Reshaping a minibinder against methylmalonyl-CoA epimerase

A histidine, set in a strand beside a second histidine, marked our site on the target, a bacterial methylmalonyl-CoA epimerase. Around the pair lay hydrophobic side chains and a scattering of charges.

The target sequence was: MVKKVDHIAIAVKDIEQATTFYKQLGLDVSAVEEVPDQKVRVAFIPIGETHIELVEPMSKDSPISAFLEKRGEGLHHICLETDQIDHTVEHLQEQGVRMIDKSPRTGSRQTRIAFVHPKANAGVLTELVEHPDDKQSH

The starting binder, 92 residues long, was: GDDYDDLFSDEEKEELRAIAQYALDYYKKNHPDYYKDFVENGGSSRGKINAIFFVINFLEDNYDLDDDDFDYVIEVFLDLLAEEAAEERRNQ

This is the structural model for those sequences.
């Protein structure tokens, strides 16, 4: 079932300013990376087995700019890791949880993903992810 | 699917589908590079998240929908996006 938080994404207006808090906590912050096809800049902050992702728009037509204008800086989405995504999605549907995805789809790097409707979680878009299990492939 | 048969008449579904189609036409016109990701690859994880936020914002900005109408339009929008992107890929 759900094992851990995979990541927490935070929409920010100024990524360099936003990293200051995490550096003051003594955390490592990755170099800022550009994702031009999504019109965002990102930085990652590893914390144990999870990470925080800071996301800044590169232009005003980025979806992140629209988010910031409507909701301000803050929590953009969360991602939770499950080792059994088919079962997790089926179980949520049986419980009457509103889903965007009624079955998992392919994600990045051979992951499987599904989205939970924001109204199911206090307005927070929730991503479920299952990573490939390479530990037992022998 | 028609988990929505109890909520909407056929006429209501057609009206809400027209809203979803208008949102998708706007998406394709104003964000062609995001749409291209769906055509080529079925959409990246970031692309899917962005499409979800786009349609939520689009509906909030342009319509006064109750929660059931709102949720139905989002589902139809995402279905139309996937369907039209797949059709376009087959025609290339």
């Amino acid at each position: 079932m759900v094992k851990k938080v995979d990541h927490i994404a935070i929409a920010v207006k100024d990524i360099e300013q936003a990293t200051t808090f995490y550096k003051q906590l003594g955390l490592d912050v990755s170099a800022v990376e550009e994702v031009p096809d999504q019109k965002v800049r990102v930085a990652f902050i590893p914390i144990g087995e999870t990470h925080i992702e800071l996301v800044e728009p590169m232009s005003k037509d980025s979806p992140i700019s629209a988010f910031l204008e409507k909701r301000g800086e803050g929590l953009h989405h969360i991602c939770l890791e499950t080792d059994q995504i088919d079962h997790t999605v089926e179980h949520l549907q049986e419980q009457g949880v509103r889903m965007i995805d009624k079955s998992p789809r392919t994600g990045s790097r051979q992951t499987r993903i599904a989205f939970v409707h924001p109204k199911a979680n206090a307005g927070v878009l929730t991503e479920l992810v299952e990573h490939p299990d390479d530990k037992q492939s022998h | 699917g028609d988990d929505y048969d109890d909520l909407f008449s056929d006429e209501e579904k057609e009206e809400l589908r027209a809203i979803a189609q208008y949102a998708l036409d706007y998406y394709k016109k104003n964000h062609p590079d995001y749409y291209k990701d769906f055509v080529e690859n079925g959409g990246s994880s970031r692309g899917k998240i962005n499409a979800i936020f786009f349609v939520i914002n689009f509906l909030e900005d342009n319509y006064d929908l109750d929660d059931d109408d709102f949720d139905y339009v989002i589902e139809v929008f995402l279905d139309l996006l996937a369907e039209e992107a797949a059709e376009e890929r087959r025609n290339q």

All structures and effects here were computed, not measured, by comparing predicted interfaces. Each step was judged against the reference, the best design up to that point. Mutated residues belonged to the binder, and the partners named for them belonged to the target.

Step 1 made I49F and I52M in the binder's fourth helix. Both isoleucines lay against F115 and L125, with I49 also touching H77 and I52 touching I100. Predicted binding was greatly reduced. The model could not place the variant reliably; perhaps this hydrophobic patch was particular about shape.

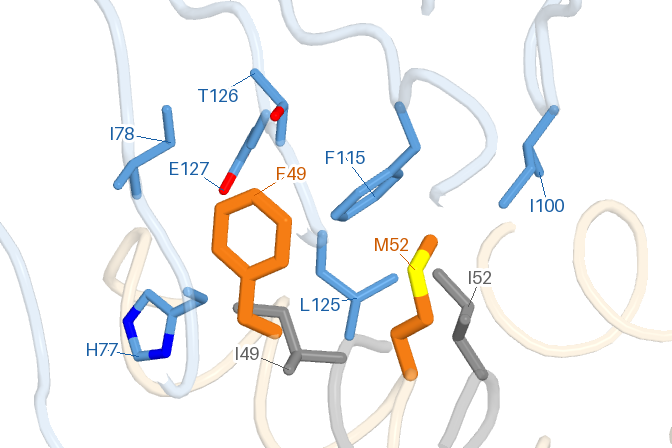
I49F and I52M near H77, I100, F115 and L125, with old side chains gray, new ones orange and target residues blue. Only one of the repeated predictions is pictured each time, with dashes for its possible hydrogen bonds; the discussion ignores those that don't recur across predictions.

Step 2 combined N57M and D61P. N57 only grazed A66, F67 and K70, while D61 formed a salt bridge with K70. The variant came out behind in the prediction. Methionine packed against A66, F67 and R71, but proline lost the bridge and may have strained the helix.

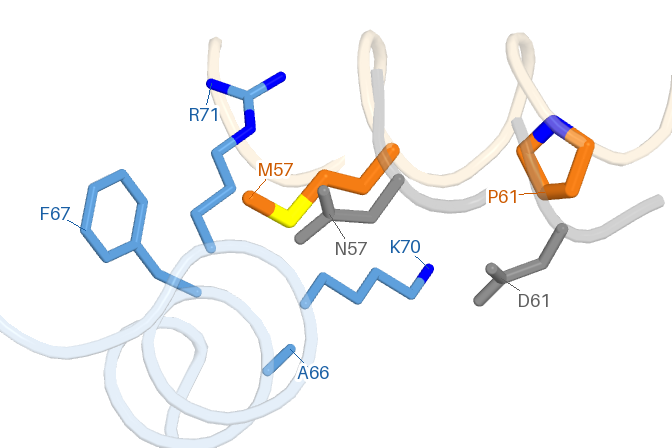
N57M and D61P with target A66, F67, K70 and R71.

Step 3 tried R46D and D67N. R46 rested on Q38 and paired with E53, and D67 paired with K119. By the model, this design was less likely to bind. Both bridges went, although asparagine touched R98. The new aspartate sat near E53, suggesting repulsion.

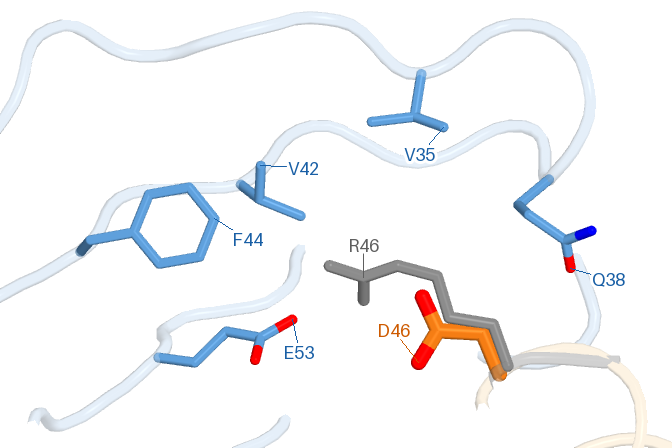
R46D beside target Q38 and E53.

Step 4 brought K48Y and D71L. K48 lay against R105 and F115, while D71 bridged to R98 and hydrogen-bonded to H117. Predicted binding was essentially unchanged. Tyrosine added I113, leucine packed against I100 and H117, and binder D79 paired with R105, possibly offsetting the lost polar bonds.

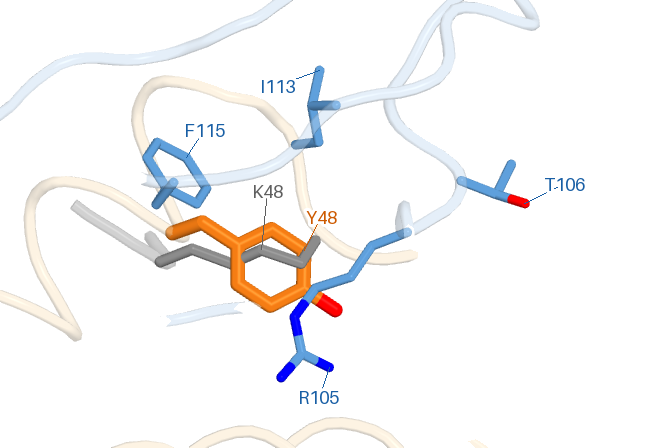
K48Y among target R105, I113 and F115.

In step 5 came I52A and F53L. I52 covered I100, F115 and L125, and F53 covered F67, H76 and L125. The pair was predicted to destabilize the complex severely. No dependable pose emerged, plausibly because two smaller side chains left the hydrophobic surface underfilled.

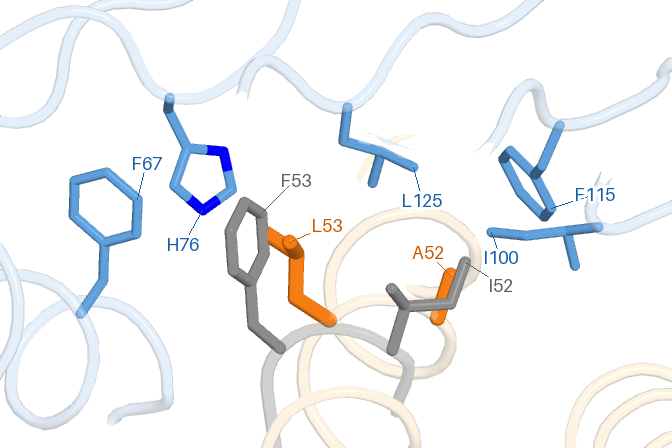
I52A and F53L facing target F67, H76, I100, F115 and L125.

Step 6 paired Y34F, where the third helix touched Q38 and P63, with F53K, at the ring contacting F67, H76 and L125. Predicted binding was reduced. F34 added K39 and S62. Lysine hydrogen-bonded to the H76 backbone but gave up F67, and its charge probably suited these surroundings poorly.

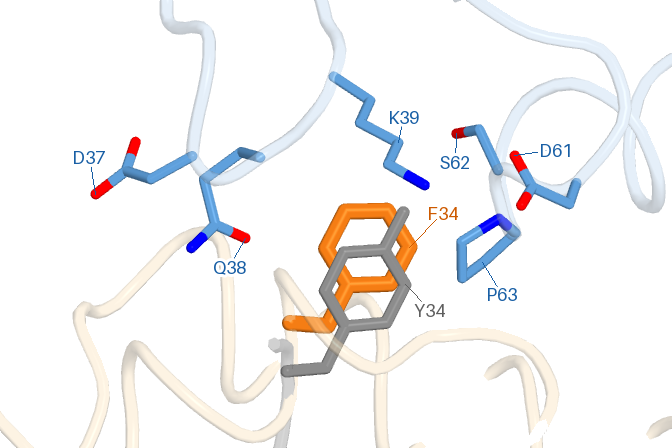
Y34F near target Q38, K39, S62 and P63.

Step 7 introduced N50Y and D61F. N50 hydrogen-bonded to Q38 and touched P63, and D61 paired with K70. This variant fell behind in the prediction. Its placement was uncertain, though losing two polar partnerships to bulky rings was a possible cause.

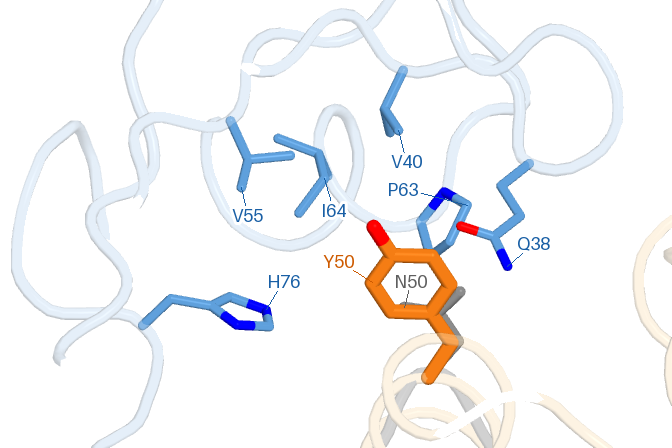
N50Y near target Q38, P63 and H76.

Step 8 made Y34K, at the contact with Q38 and P63, and I52G, over I100, F115 and L125. The model found it far less likely to bind. It offered no trustworthy pose. Glycine removes the side chain and favors helices poorly, so either effect could have contributed.

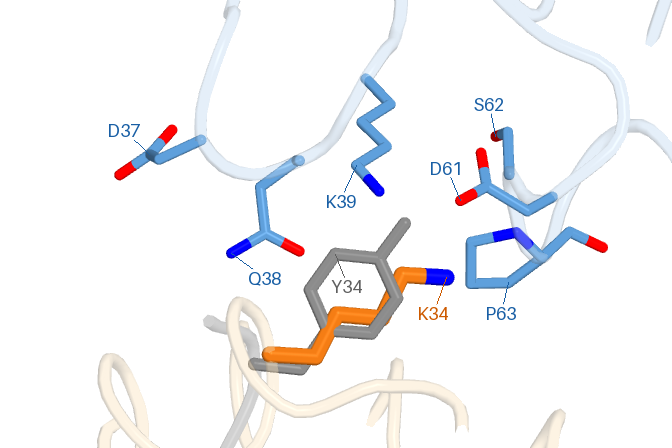
Y34K, laid onto the earlier design's pose, near target Q38, K39 and P63.

Step 9 joined R46E to I74S. R46 held the bridge to E53, whereas I74, in the fifth helix, just brushed H117. The mutations were predicted to destabilize the complex. The pose was unresolved, but an acid facing E53 may again have been unwelcome.

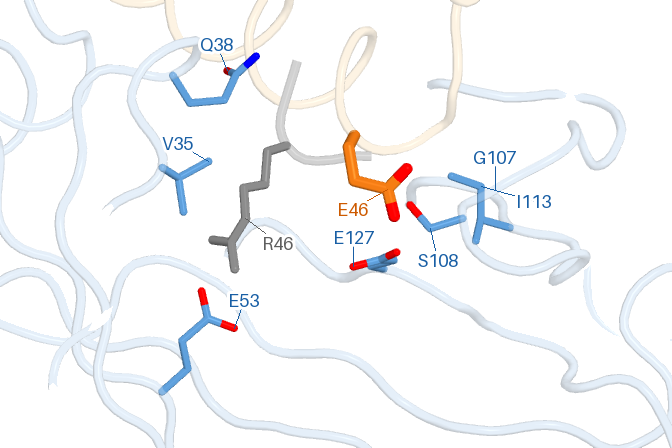
R46E, laid onto the earlier design's pose, near target Q38 and E53.

Step 10 was a single mutation, F53W, at the phenylalanine touching F67, H76 and L125. Predicted binding improved, and this became the reference. Tryptophan kept those partners, reached R71 and P118, and hydrogen-bonded to the H76 backbone. Its broader ring and hydrogen-bond donor apparently outweighed lost contacts from binder I49 to L125 and binder N50 to Q38.

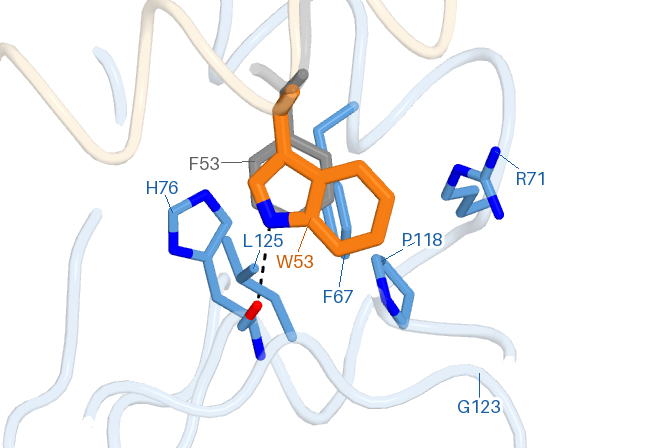
F53W among target F67, R71, H76, P118 and L125.

Step 11 tested Y34L and E75L. Y34 now touched Q38, K39, S62 and P63, and E75 paired with K102. The variant came out ahead in the prediction, and both mutations were kept. L34 retained only Q38 and P63, L75 skimmed I100 and R105, and binder D79 bridged to R105. These contacts did not readily explain the gain.

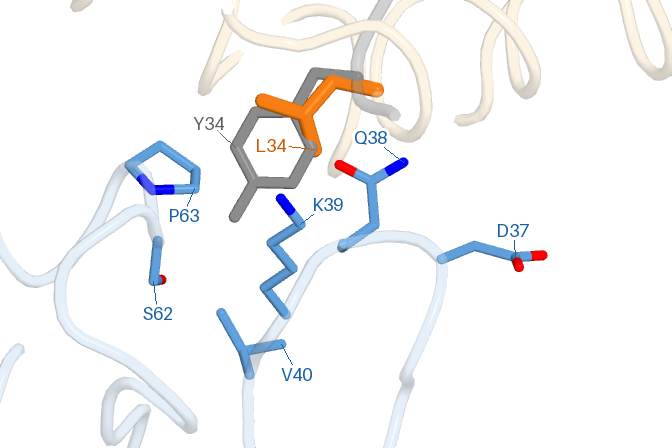
Y34L beside target Q38, K39 and P63.

Step 12 made L34K, against Q38 and P63, and W53N, at the ring spanning F67, R71, H76, P118 and L125. Predicted binding dropped steeply. No reliable arrangement was found; asparagine was presumably too small and polar to stand in for tryptophan.

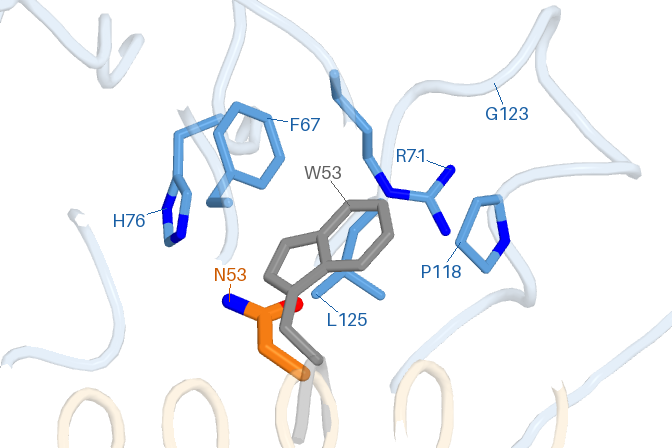
W53N, laid onto the earlier design's pose, near target F67, H76 and L125.

Step 13 revisited those positions and partners with L34N and W53I. By the model, binding became much less likely. The pose was again uncertain. Hydrophobicity alone may not have sufficed at 53, although the change at 34 clouded that reading.

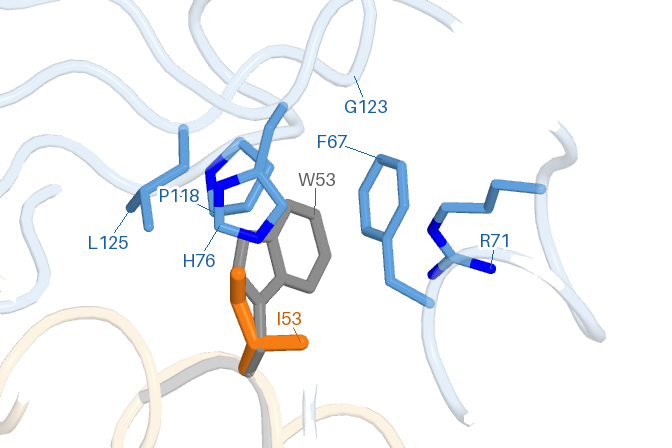
W53I near target F67, H76, P118 and L125.

Step 14 combined D3Y and N57D. D3, in the first helix, paired with K102, while N57 touched K70 and hydrogen-bonded to R71. Together they were predicted to stabilize the complex, and both entered the reference. Tyrosine packed against K102, and aspartate made a salt bridge to R71. An acid plausibly suited that positive patch, but neither mutation was tested alone.

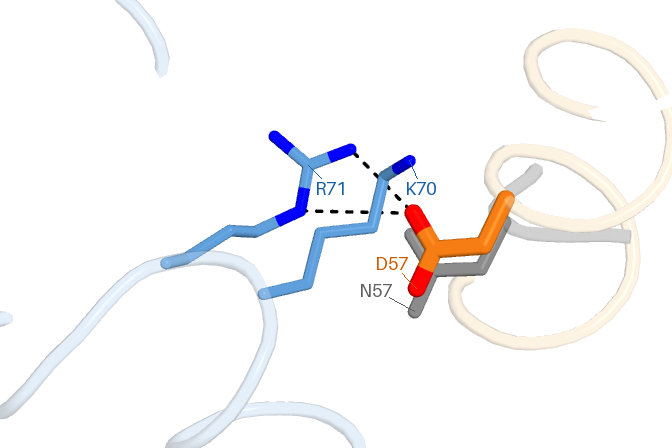
N57D facing target K70 and R71.

Step 15 tried D33E and I52E. D33 paired with K39, and I52 still covered I100, F115 and L125. The design landed far behind in the prediction. E33 preserved its bridge, whereas E52 lost L125 and approached D101. A charge on a hydrophobic patch, near another acid, seemed the likelier problem.

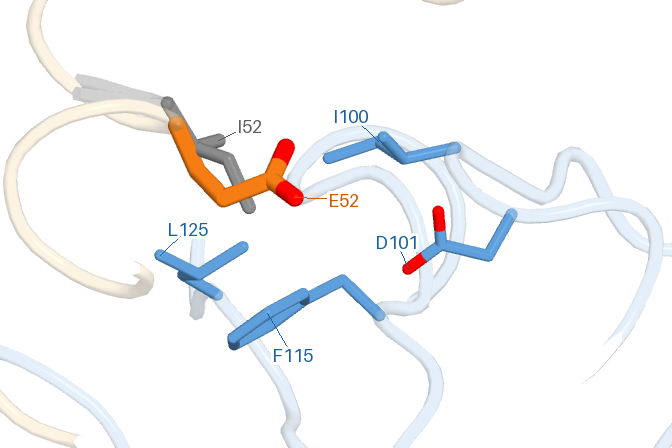
I52E near target I100, D101, F115 and L125.

Step 16 made K48P, beside I113 and F115, and W53H, at the broad contact around H76. Predicted binding was sharply reduced. Histidine kept the backbone hydrogen bond but lost R71 and P118, so that bond was apparently not enough. Proline kept its neighbors but may have distorted the helix, and binder S45 lost its bond to S108.

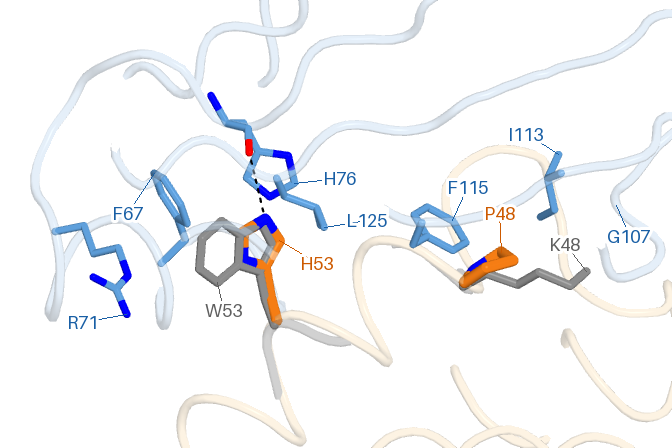
W53H and K48P with target F67, H76, I113 and F115.

Step 17 brought D37A and K48L. Binder D37 hydrogen-bonded to Q38 but sat near the target's own D37, and K48 touched I113 and F115. The model rated this variant more likely to bind, making it the reference. Alanine packed against target D37, and leucine against F115. Binder N41 and S45 gained hydrogen bonds to target D37 and E127, respectively. Relief of repulsion and a better hydrophobic match could both have helped.

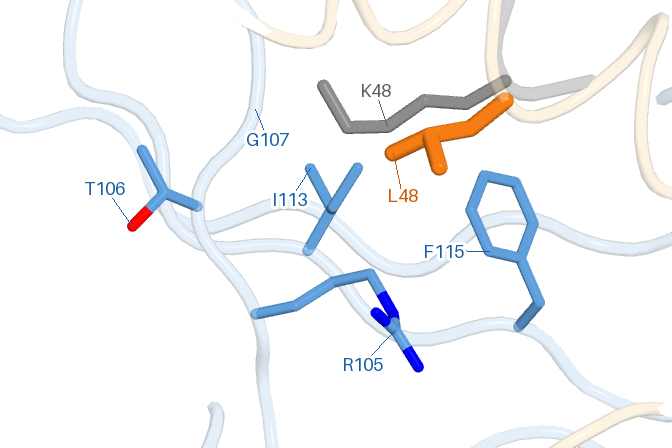
K48L near target I113 and F115.

Step 18 tested I49M, against H77, F115 and L125, with I74V, against I100. Predicted binding was reduced. Both residues kept their partners, so the contacts left the loss unexplained.

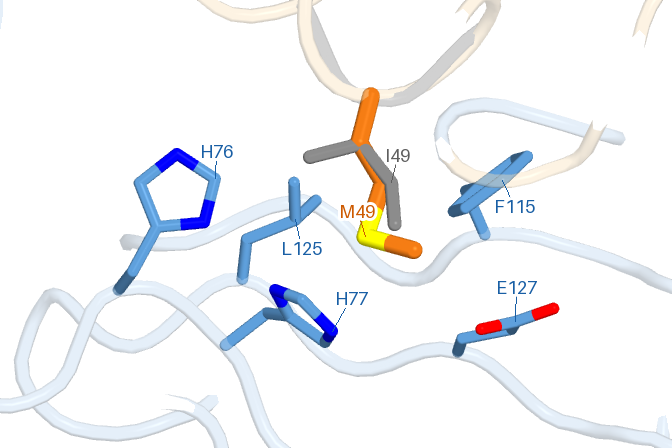
I49M among target H77, F115 and L125.

The best design overall came from step 17 and finished far ahead of the start in the prediction, with a confidently modelled interface. It carried D3Y, Y34L, D37A, K48L, F53W, N57D and E75L.

Its sequence was: GDYYDDLFSDEEKEELRAIAQYALDYYKKNHPDLYKAFVENGGSSRGLINAIWFVIDFLEDNYDLDDDDFDYVILVFLDLLAEEAAEERRNQ

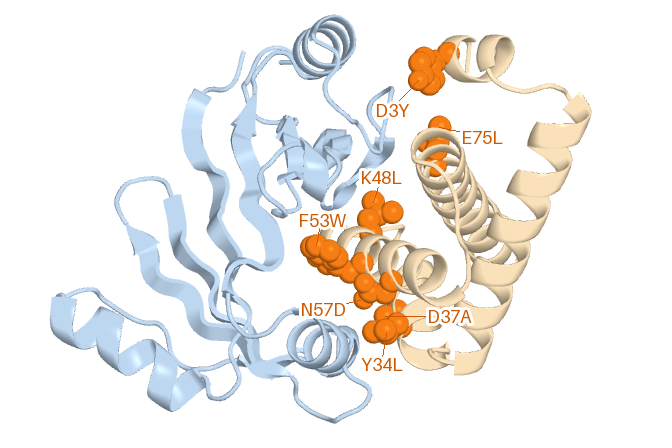
The final complex, with the target pale blue, the binder pale orange and side chains that differ from the start as orange spheres.

So what did this target want? The predictions favored a hydrophobic core on the binder's fourth helix: isoleucines at 49 and 52 over F115 and L125, leucine at 48, and tryptophan at 53, the only substitution tested by itself. Around that core they favored complementary charges, with binder R46 facing E53, D33 facing K39, acids at 57, 60 and 61 facing K70 and R71, and others at 67, 71 and 79 facing R98 and R105. Leucine at 34 and alanine at 37 suited the third helix.

The predictions disfavored small or charged residues at 52 and 53, acids near target E53 or D101, and prolines in the fourth helix. Even hydrophobic replacements at 49 and 52 fared poorly, though each of these warnings rested on paired mutations.